The target is guanylate kinase from Gemmatimonadota.

Target sequence: MKSFAVAICAPSGTGKTTVARALVRGGADLLFSVSATTRPARVGEQAGVDYHFVGRDEFEAMIAGGELLEWAEVHGELYGTPRANLERAERDGKLLILDIDVQGAQQVVTARPDTVTIFLLPPSLGALLERLRNRESEDEVRLRQRLETAQRELERLDAFEYVVVNDRLEETVARVGSIIAAERQRRDRQAEQLAALGRRLREDLERERR

Starting binder: DEEEIYDKAYYLFELWYEGKGKEFKEEFIELLRSEKDQQKIIMSIAAENMDEEDYDVMEELYEKVKAE

Backbone model:
């Protein structure tokens, strides 16, 4: 099977990291893409698990060296996907699961046109607002900013191949898993593995027609 | 015991995922209070499994309990 990347995007407040992590826990052939960031580690975060925490100079050197598959600036900090993540997934026969924003997904698709793009949509505006309000400790300015960001992200919906309504975690993970399973069955992703089988099958059919 | 803590944490993250933020916050504080020796493990589980933007809330709750 040919390795490919899966980019999971969602409006702020939808729980895309939760979905991506649950998906990878359920699939031995999936690799979670650990991003590089200039943001300092927070309590509980572990280098190599949550992020690769690097300095700004190091990050900028990675950009200049072509070492990032995608990158973006978010709230004054840099985030990016090391190309090494994709290379590792390909070597190990795994699919790379990317938990990134819409800007990053566009960059990945440009670099790897066979990337599967999935957008997680909240089930209602009410659900989105409820989740965003749970984050904010009474800061209405930050809430308004998050709503504006979510609106811009929803305006990019038509750039995605798949849309999954994200209501219950288990159901969402199952639906995303079904999309991945279907994508694995595409003829062009299996061509090499099936070439010999396809040839033998044609030869056997010719024999039977005789 | 770590498997039990993971199970408890995962249940709480489902509350958060479902938008039950008030219930989550109350239960998360109680988990941190009851498992003082394993607070860092609890925070590591949260960091790995929750959206980065949600983690500010977990960090705030952790600092609140730590100050007790």
């Amino acid at each position: 099977m040919k390795s490919f990347a899966v980019a999971i995007c969602a409006p702020s407040g939808t729980g895309k990291t939760t979905v991506a992590r649950a998906l990878v826990r359920g699939g031995a052939d999936l690799l979670f893409s650990v991003s590089a960031t200039t943001r300092p580690a927070r309590v509980g975060e572990q280098a190599g698990v949550d992020y690769h925490f690097v300095g700004r100079d190091e990050f900028e050197a990675m950009i200049a060296g072509g070492e990032l598959l995608e990158w973006a600036e978010v709230h004054g900090e840099l985030y990016g996907t090391p190309r090494a993540n994709l290379e590792r997934a390909e070597r190990d026969g795994k699919l790379l699961i990317l938990d990134i924003d819409v800007q990053g997904a566009q960059q990945v698709v440009t670099a790897r046109p066979d990337t599967v793009t999935i957008f997680l949509l909240p089930p209602s505006l009410g659900a989105l607002l409820e989740r965003l309000r749970n984050r904010e400790s009474e800061d209405e300015v930050r809430l308004r900013q998050r709503l504006e960001t979510a609106q811009r992200e929803l305006e990019r919906l038509d750039a995605f191949e798949y849309v999954v309504v994200n209501d219950r975690l288990e159901e969402t993970v199952a639906r995303v898993g079904s999309i991945i399973a279907a994508e694995r069955q595409r003829r062009d992703r299996q061509a090499e593995q099936l070439a010999a089988l396809g040839r033998r099958l044609r030869e056997d059919l010719e024999r039977e027609r005789r | 015991d770590e498997e039990e803590i993971y199970d408890k944490a995962y249940y709480l993250f489902e509350l958060w995922y479902e938008g039950k933020g008030k219930e989550f916050k109350e239960e998360f504080i109680e988990l941190l209070r009851s498992e003082k020796d394993q607070q860092k493990i609890i925070m590591s589980i949260a960091a790995e499994n929750m959206d980065e933007e949600d983690y500010d809330v977990m960090e705030e709750l952790y600092e609140k309990v730590k100050a007790e």

All structures and binding changes described here are computed, and none has been checked by measurement.

## Candidate 1: E53W

E53, in the binder's fourth helix, rests against target R135. With tryptophan there, the candidate is predicted to bind far worse than the starting design, which remains the incumbent. No reliable complex emerges; a bulky indole is probably a poor substitute for an acid beside this arginine.

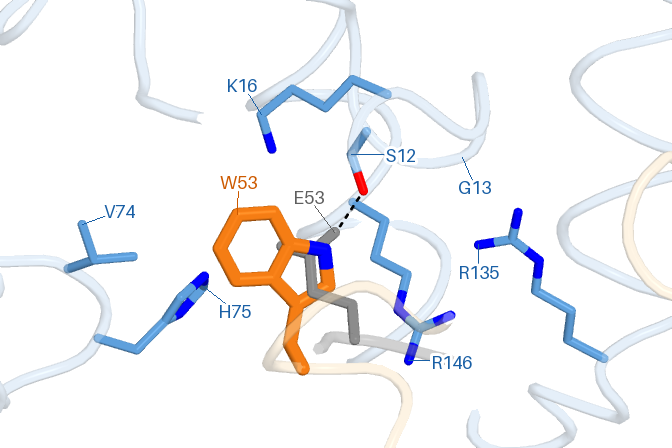
E53W near target S12, R135 and R146, with the old side chain gray, the new one orange and target residues blue. Dashes in these pictures mark polar contacts in a single prediction; the discussion ignores those that don't recur across predictions.

## Candidate 2: Y10W

On the binder's first helix, Y10 only grazes target A22, R25 and L169. This candidate is predicted to bind better and becomes the incumbent. W10 packs against target T18, A22 and L169, so the larger ring seems to fill a mostly nonpolar patch that tyrosine hardly reached. Binder Y6 and N49 lose their hydrogen bonds to target R25, and binder E14 now lies close to target E170.

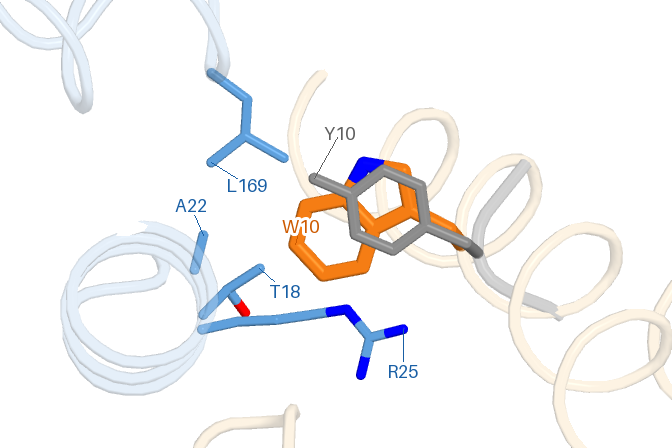
Y10W beside target T18, A22, R25 and L169.

## Candidate 3: N49Y

N49 ends the binder's third helix, making backbone hydrogen bonds with target T18. Tyrosine is predicted to bind far worse, and the model cannot place the binder with confidence. So close an approach may leave little room for a ring.

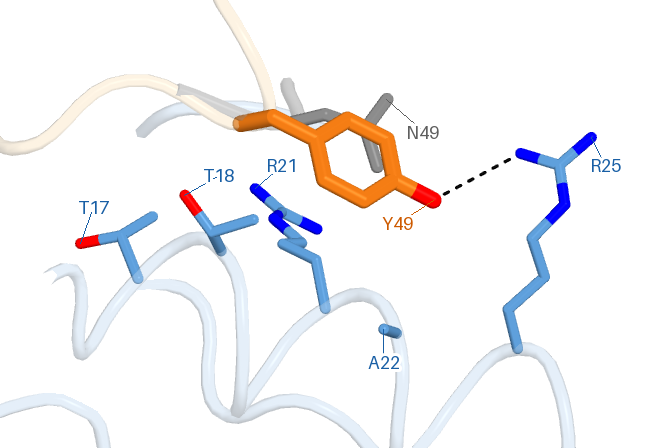
N49Y with target T18, R21 and R25.

## Candidate 4: S34N

S34, in the binder's second helix, makes no lasting contact with the target. The asparagine version is predicted to bind far worse, with no dependable pose. Interface contacts do not explain this.

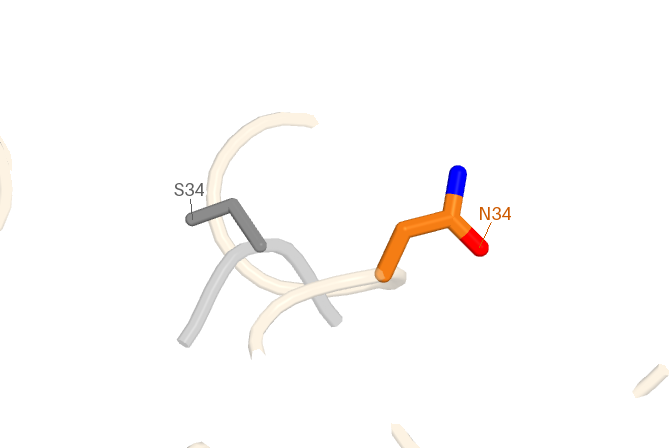
S34N, with no target residue close enough to draw.

## Candidate 5: Y17F

Binder Y17, in the first helix, packs against target G15, V19, N166, R168 and L169, and hydrogen-bonds to N166, T172 and, through backbone, R131. Without the hydroxyl, predicted binding is about the same, so the incumbent stays. F17 keeps the packing and the R131 bond, adds target T18 and loses the other hydrogen bonds. The ring apparently matters more than its hydroxyl.

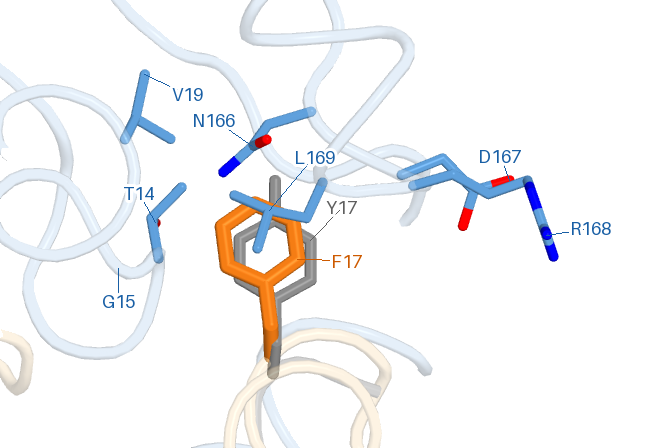
Y17F among target G15, V19, N166 and L169.

## Candidate 6: K40W

K40, on the binder's third helix, leans on target V43. The swap gives a candidate predicted to bind worse. W40 sits against target G44 instead, and a rigid ring may suit this loop less well than the flexible stem of lysine.

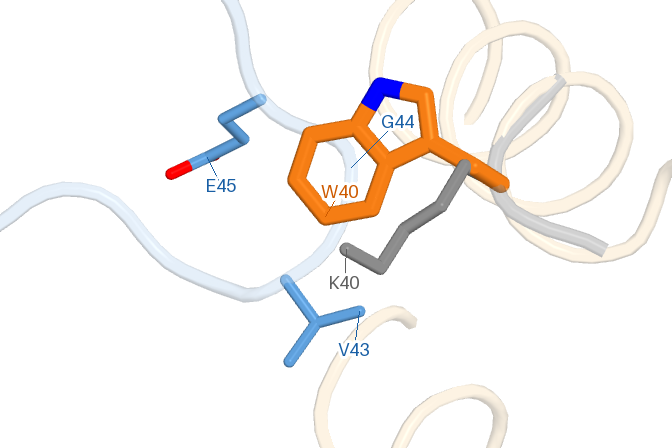
K40W next to target V43, G44 and E45.

## Candidate 7: N49T

Threonine now replaces binder N49, with its backbone bonds to target T18. This candidate is predicted to bind far worse and has no trustworthy pose. Since threonine is small, bulk alone cannot account for both swaps here; asparagine may favor the backbone shape needed where the helix ends.

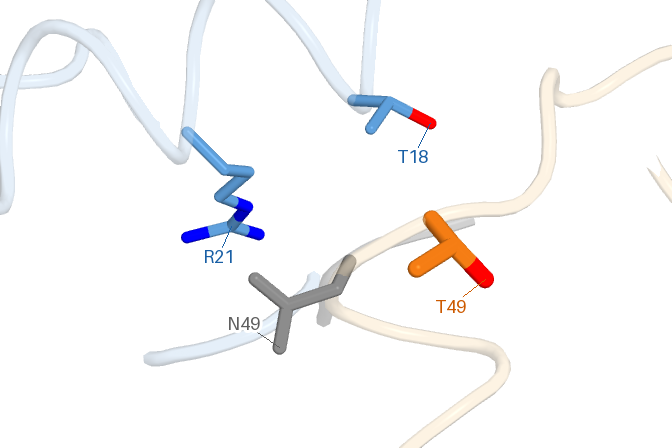
N49T beside target T18 and R21.

## Candidate 8: E3K

Near the binder's N-terminus, E3 forms a salt bridge with target R25. Reversing the charge leaves predicted binding essentially unchanged, and the swap is not kept. K3 makes no stable contact, but binder Y6 hydrogen-bonds to R25 and W10 packs against it, perhaps making up for the lost bridge.

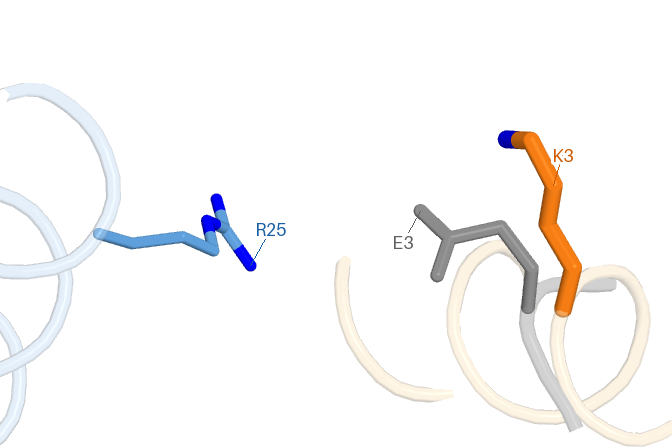
E3K with target R25.

## Candidate 9: Y17D

Aspartate takes the place of the binder's Y17 ring, which lies against target G15, V19 and L169. The result is predicted to bind far worse. D17 retains the backbone bond to target R131 but packs only against T18. A short, charged side chain presumably leaves the ring's space unfilled.

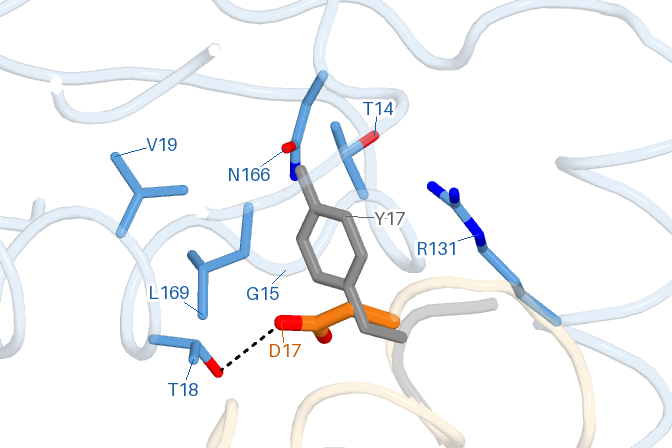
Y17D near target G15, T18, R131 and L169.

## Candidate 10: Y17W

Here the same binder tyrosine, nestled between target G15 and L169, becomes tryptophan. Far worse binding is predicted. The binder shifts, and W17 meets target T14, P122, L128 and R146 instead. Taken with the phenylalanine and aspartate results, this suggests a site sized for a single six-membered ring.

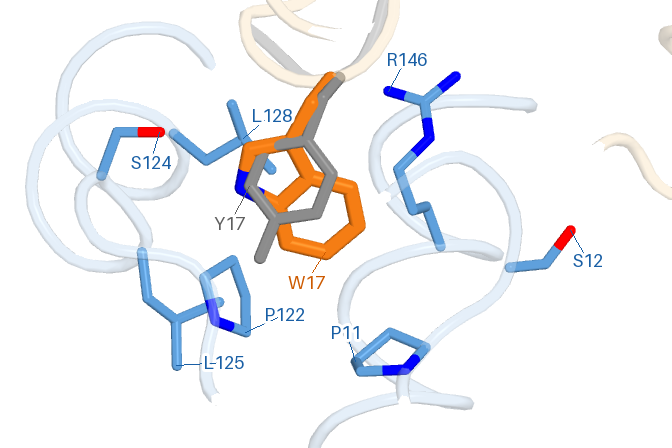
Y17W, with the old binder laid onto the new pose, near target P122, L128 and R146.

## Candidate 11: M43Q

M43, in the binder's third helix, packs against target V43. Glutamine is predicted to bind far worse, and no convincing complex forms. The side chains are similar in length, so the likely cost is putting a polar amide into a hydrophobic contact.

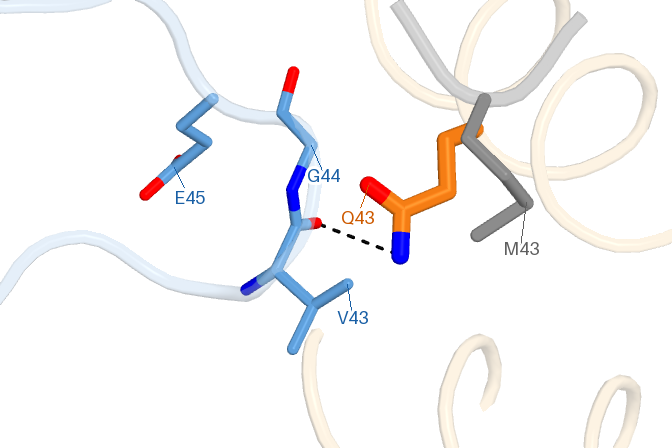
M43Q beside target V43, G44 and E45.

## Candidate 12: M50L

M50, in the loop before the binder's fourth helix, just brushes target T17 and T18. With leucine the candidate is predicted to bind about as well as the incumbent, which stays. L50 touches those residues just as lightly, so either hydrophobic side chain seems to serve.

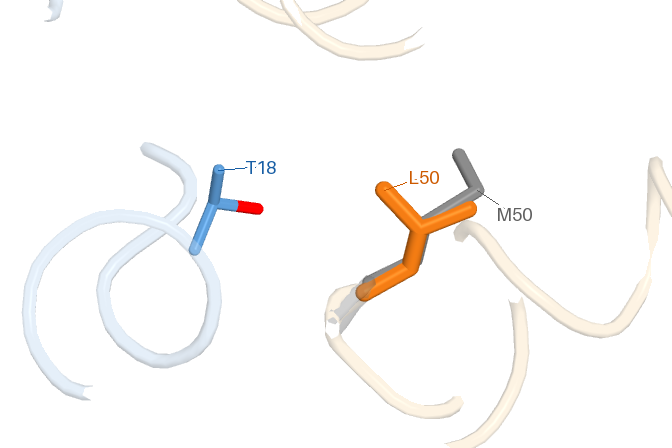
M50L near target T18.

## Candidate 13: E14S

E14, on the binder's first helix, sits close to target E170, acid facing acid. The serine candidate is predicted to bind better and takes over as incumbent, carrying Y10W + E14S. S14 hardly reaches target L169, so the gain probably comes from relieving repulsion. Binder W10 now packs against target E170, F13 against T18 and Y17 against G13, although Y17 lets go of V19 and N166.

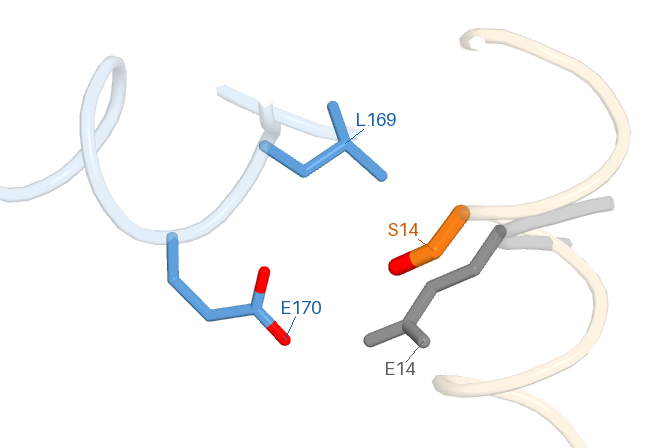
E14S with target L169 and E170.

## Candidate 14: I41L

I41, in the binder's third helix, has no persistent target contact. Predicted binding holds level with leucine, and the incumbent stands. L41 also stays clear of the target, as one might expect of so conservative a swap.

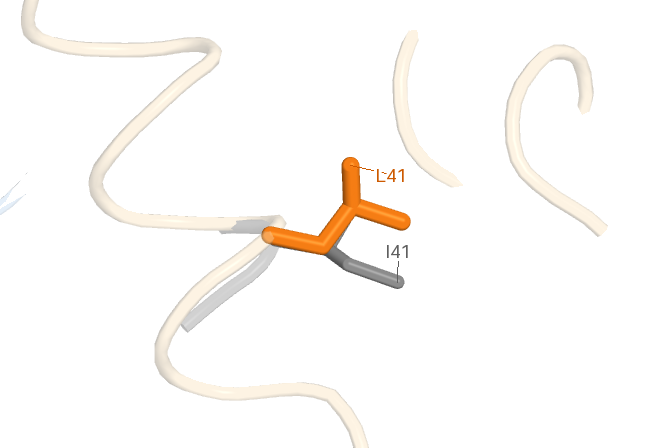
I41L, with no target residue within drawing range.

## Candidate 15: K36P

K36 lies in the loop between the binder's second and third helices, without a steady hold on the target. Proline is predicted to bind neither better nor worse and is not adopted. It makes no contact either, and the loop evidently tolerates its rigidity.

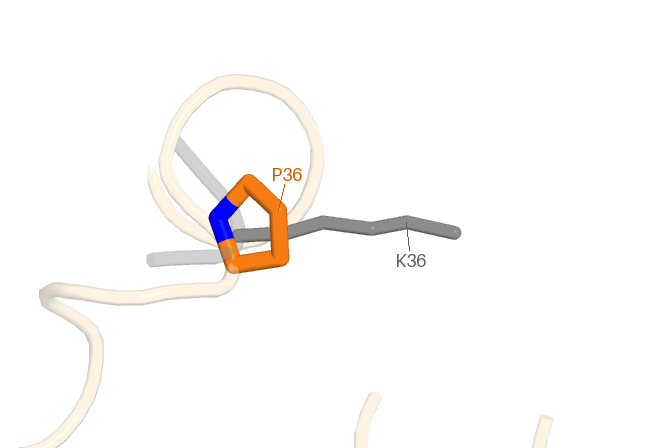
K36P, with no target residue near enough to show.

## Candidate 16: S34N

The swap at binder S34, still away from the interface, is now made on the Y10W + E14S incumbent. Again the candidate is predicted to bind far worse. N34 does not engage the target, yet binder W10 loses its packing on target E170, M43 its packing on V43, and E53 its backbone bond to R135. An indirect effect on the binder's helices is possible, but the cause is unclear.

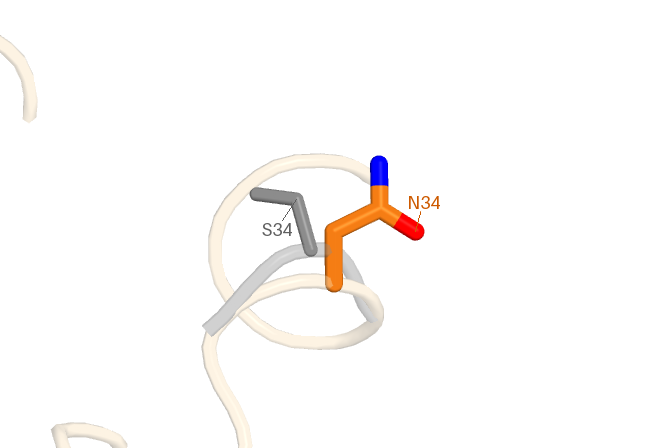
S34N, with the old binder laid onto the new pose and no target residue close enough to draw.

## Candidate 17: D56E

D56, on the binder's fourth helix, forms a salt bridge with target R42. Lengthening the acid makes little difference to predicted binding, and the incumbent stays. E56 pairs with target R142 instead, apparently an even trade between arginines.

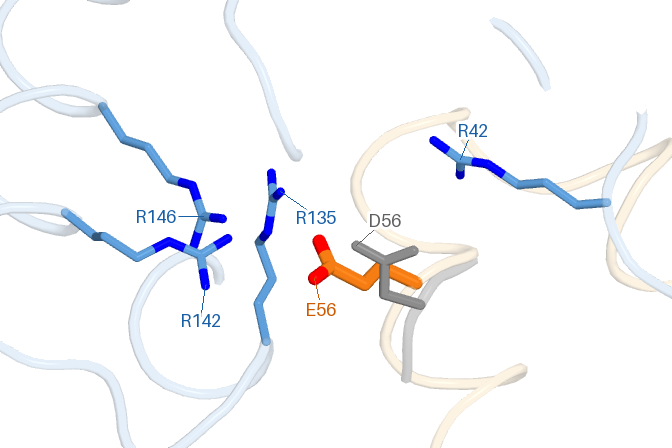
D56E among target R42, R135, R142 and R146.

## Candidate 18: E53D

In the incumbent, binder E53 makes a backbone hydrogen bond with target R135. The shorter acid is predicted to bind about equally well and is not carried forward. D53 keeps that bond, hydrogen-bonds to target S12 and forms a salt bridge with R146. Either acid seems to suit these basic surroundings, unlike tryptophan, though extra contacts need not bring a gain.

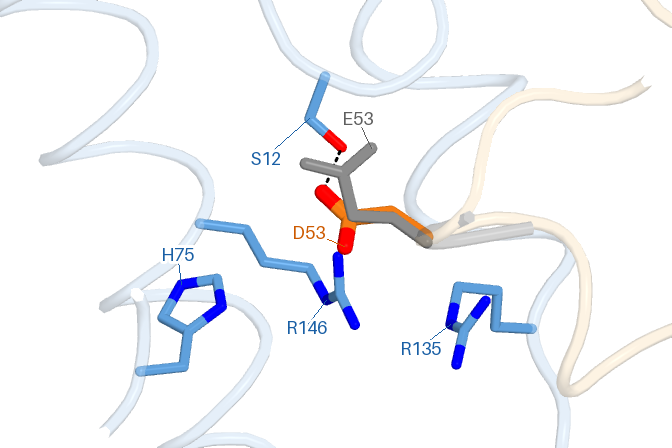
E53D with target S12, R135 and R146.

## What the target wants

The best design carries Y10W + E14S and is predicted to bind far better than the starting binder.

Final binder: DEEEIYDKAWYLFSLWYEGKGKEFKEEFIELLRSEKDQQKIIMSIAAENMDEEDYDVMEELYEKVKAE

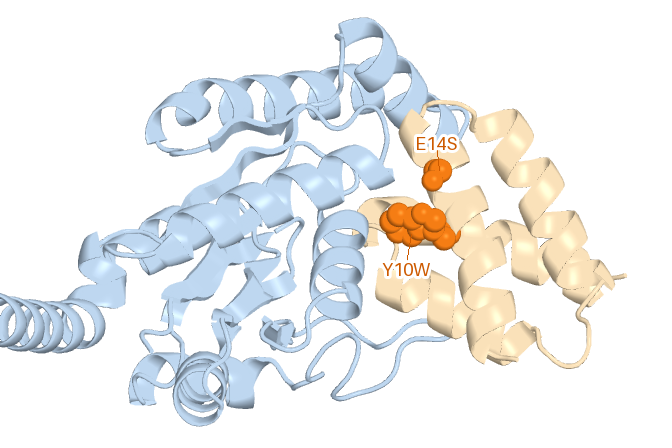
The final complex, with the target pale blue, the binder pale orange and the Y10W and E14S side chains as orange spheres.

On the binder's first helix, the predictions favor tryptophan at position 10, covering target T18, A22 and L169, and a small neutral residue at 14, near target E170. Position 17 takes tyrosine or phenylalanine beside target G15, but neither aspartate nor tryptophan.

On the third helix, they favor hydrophobic methionine at 43 against target V43, lysine over tryptophan at 40, and asparagine at 49 against target T18.

Much of the remaining interface is acidic. Binder E48, E52, D54 and D56 pair with target R21, R39, R135 and R42 respectively, while binder D51 hydrogen-bonds to the target backbone from G15 to T17. Of these, only position 56 was varied, and like 53 it accepts either acid.

The predictions argue against an acid facing target E170, a bulky ring at binder position 53, a polar amide at 43, and tyrosine or threonine at 49. They also favor keeping binder S34, a reminder that a residue can matter without touching the target.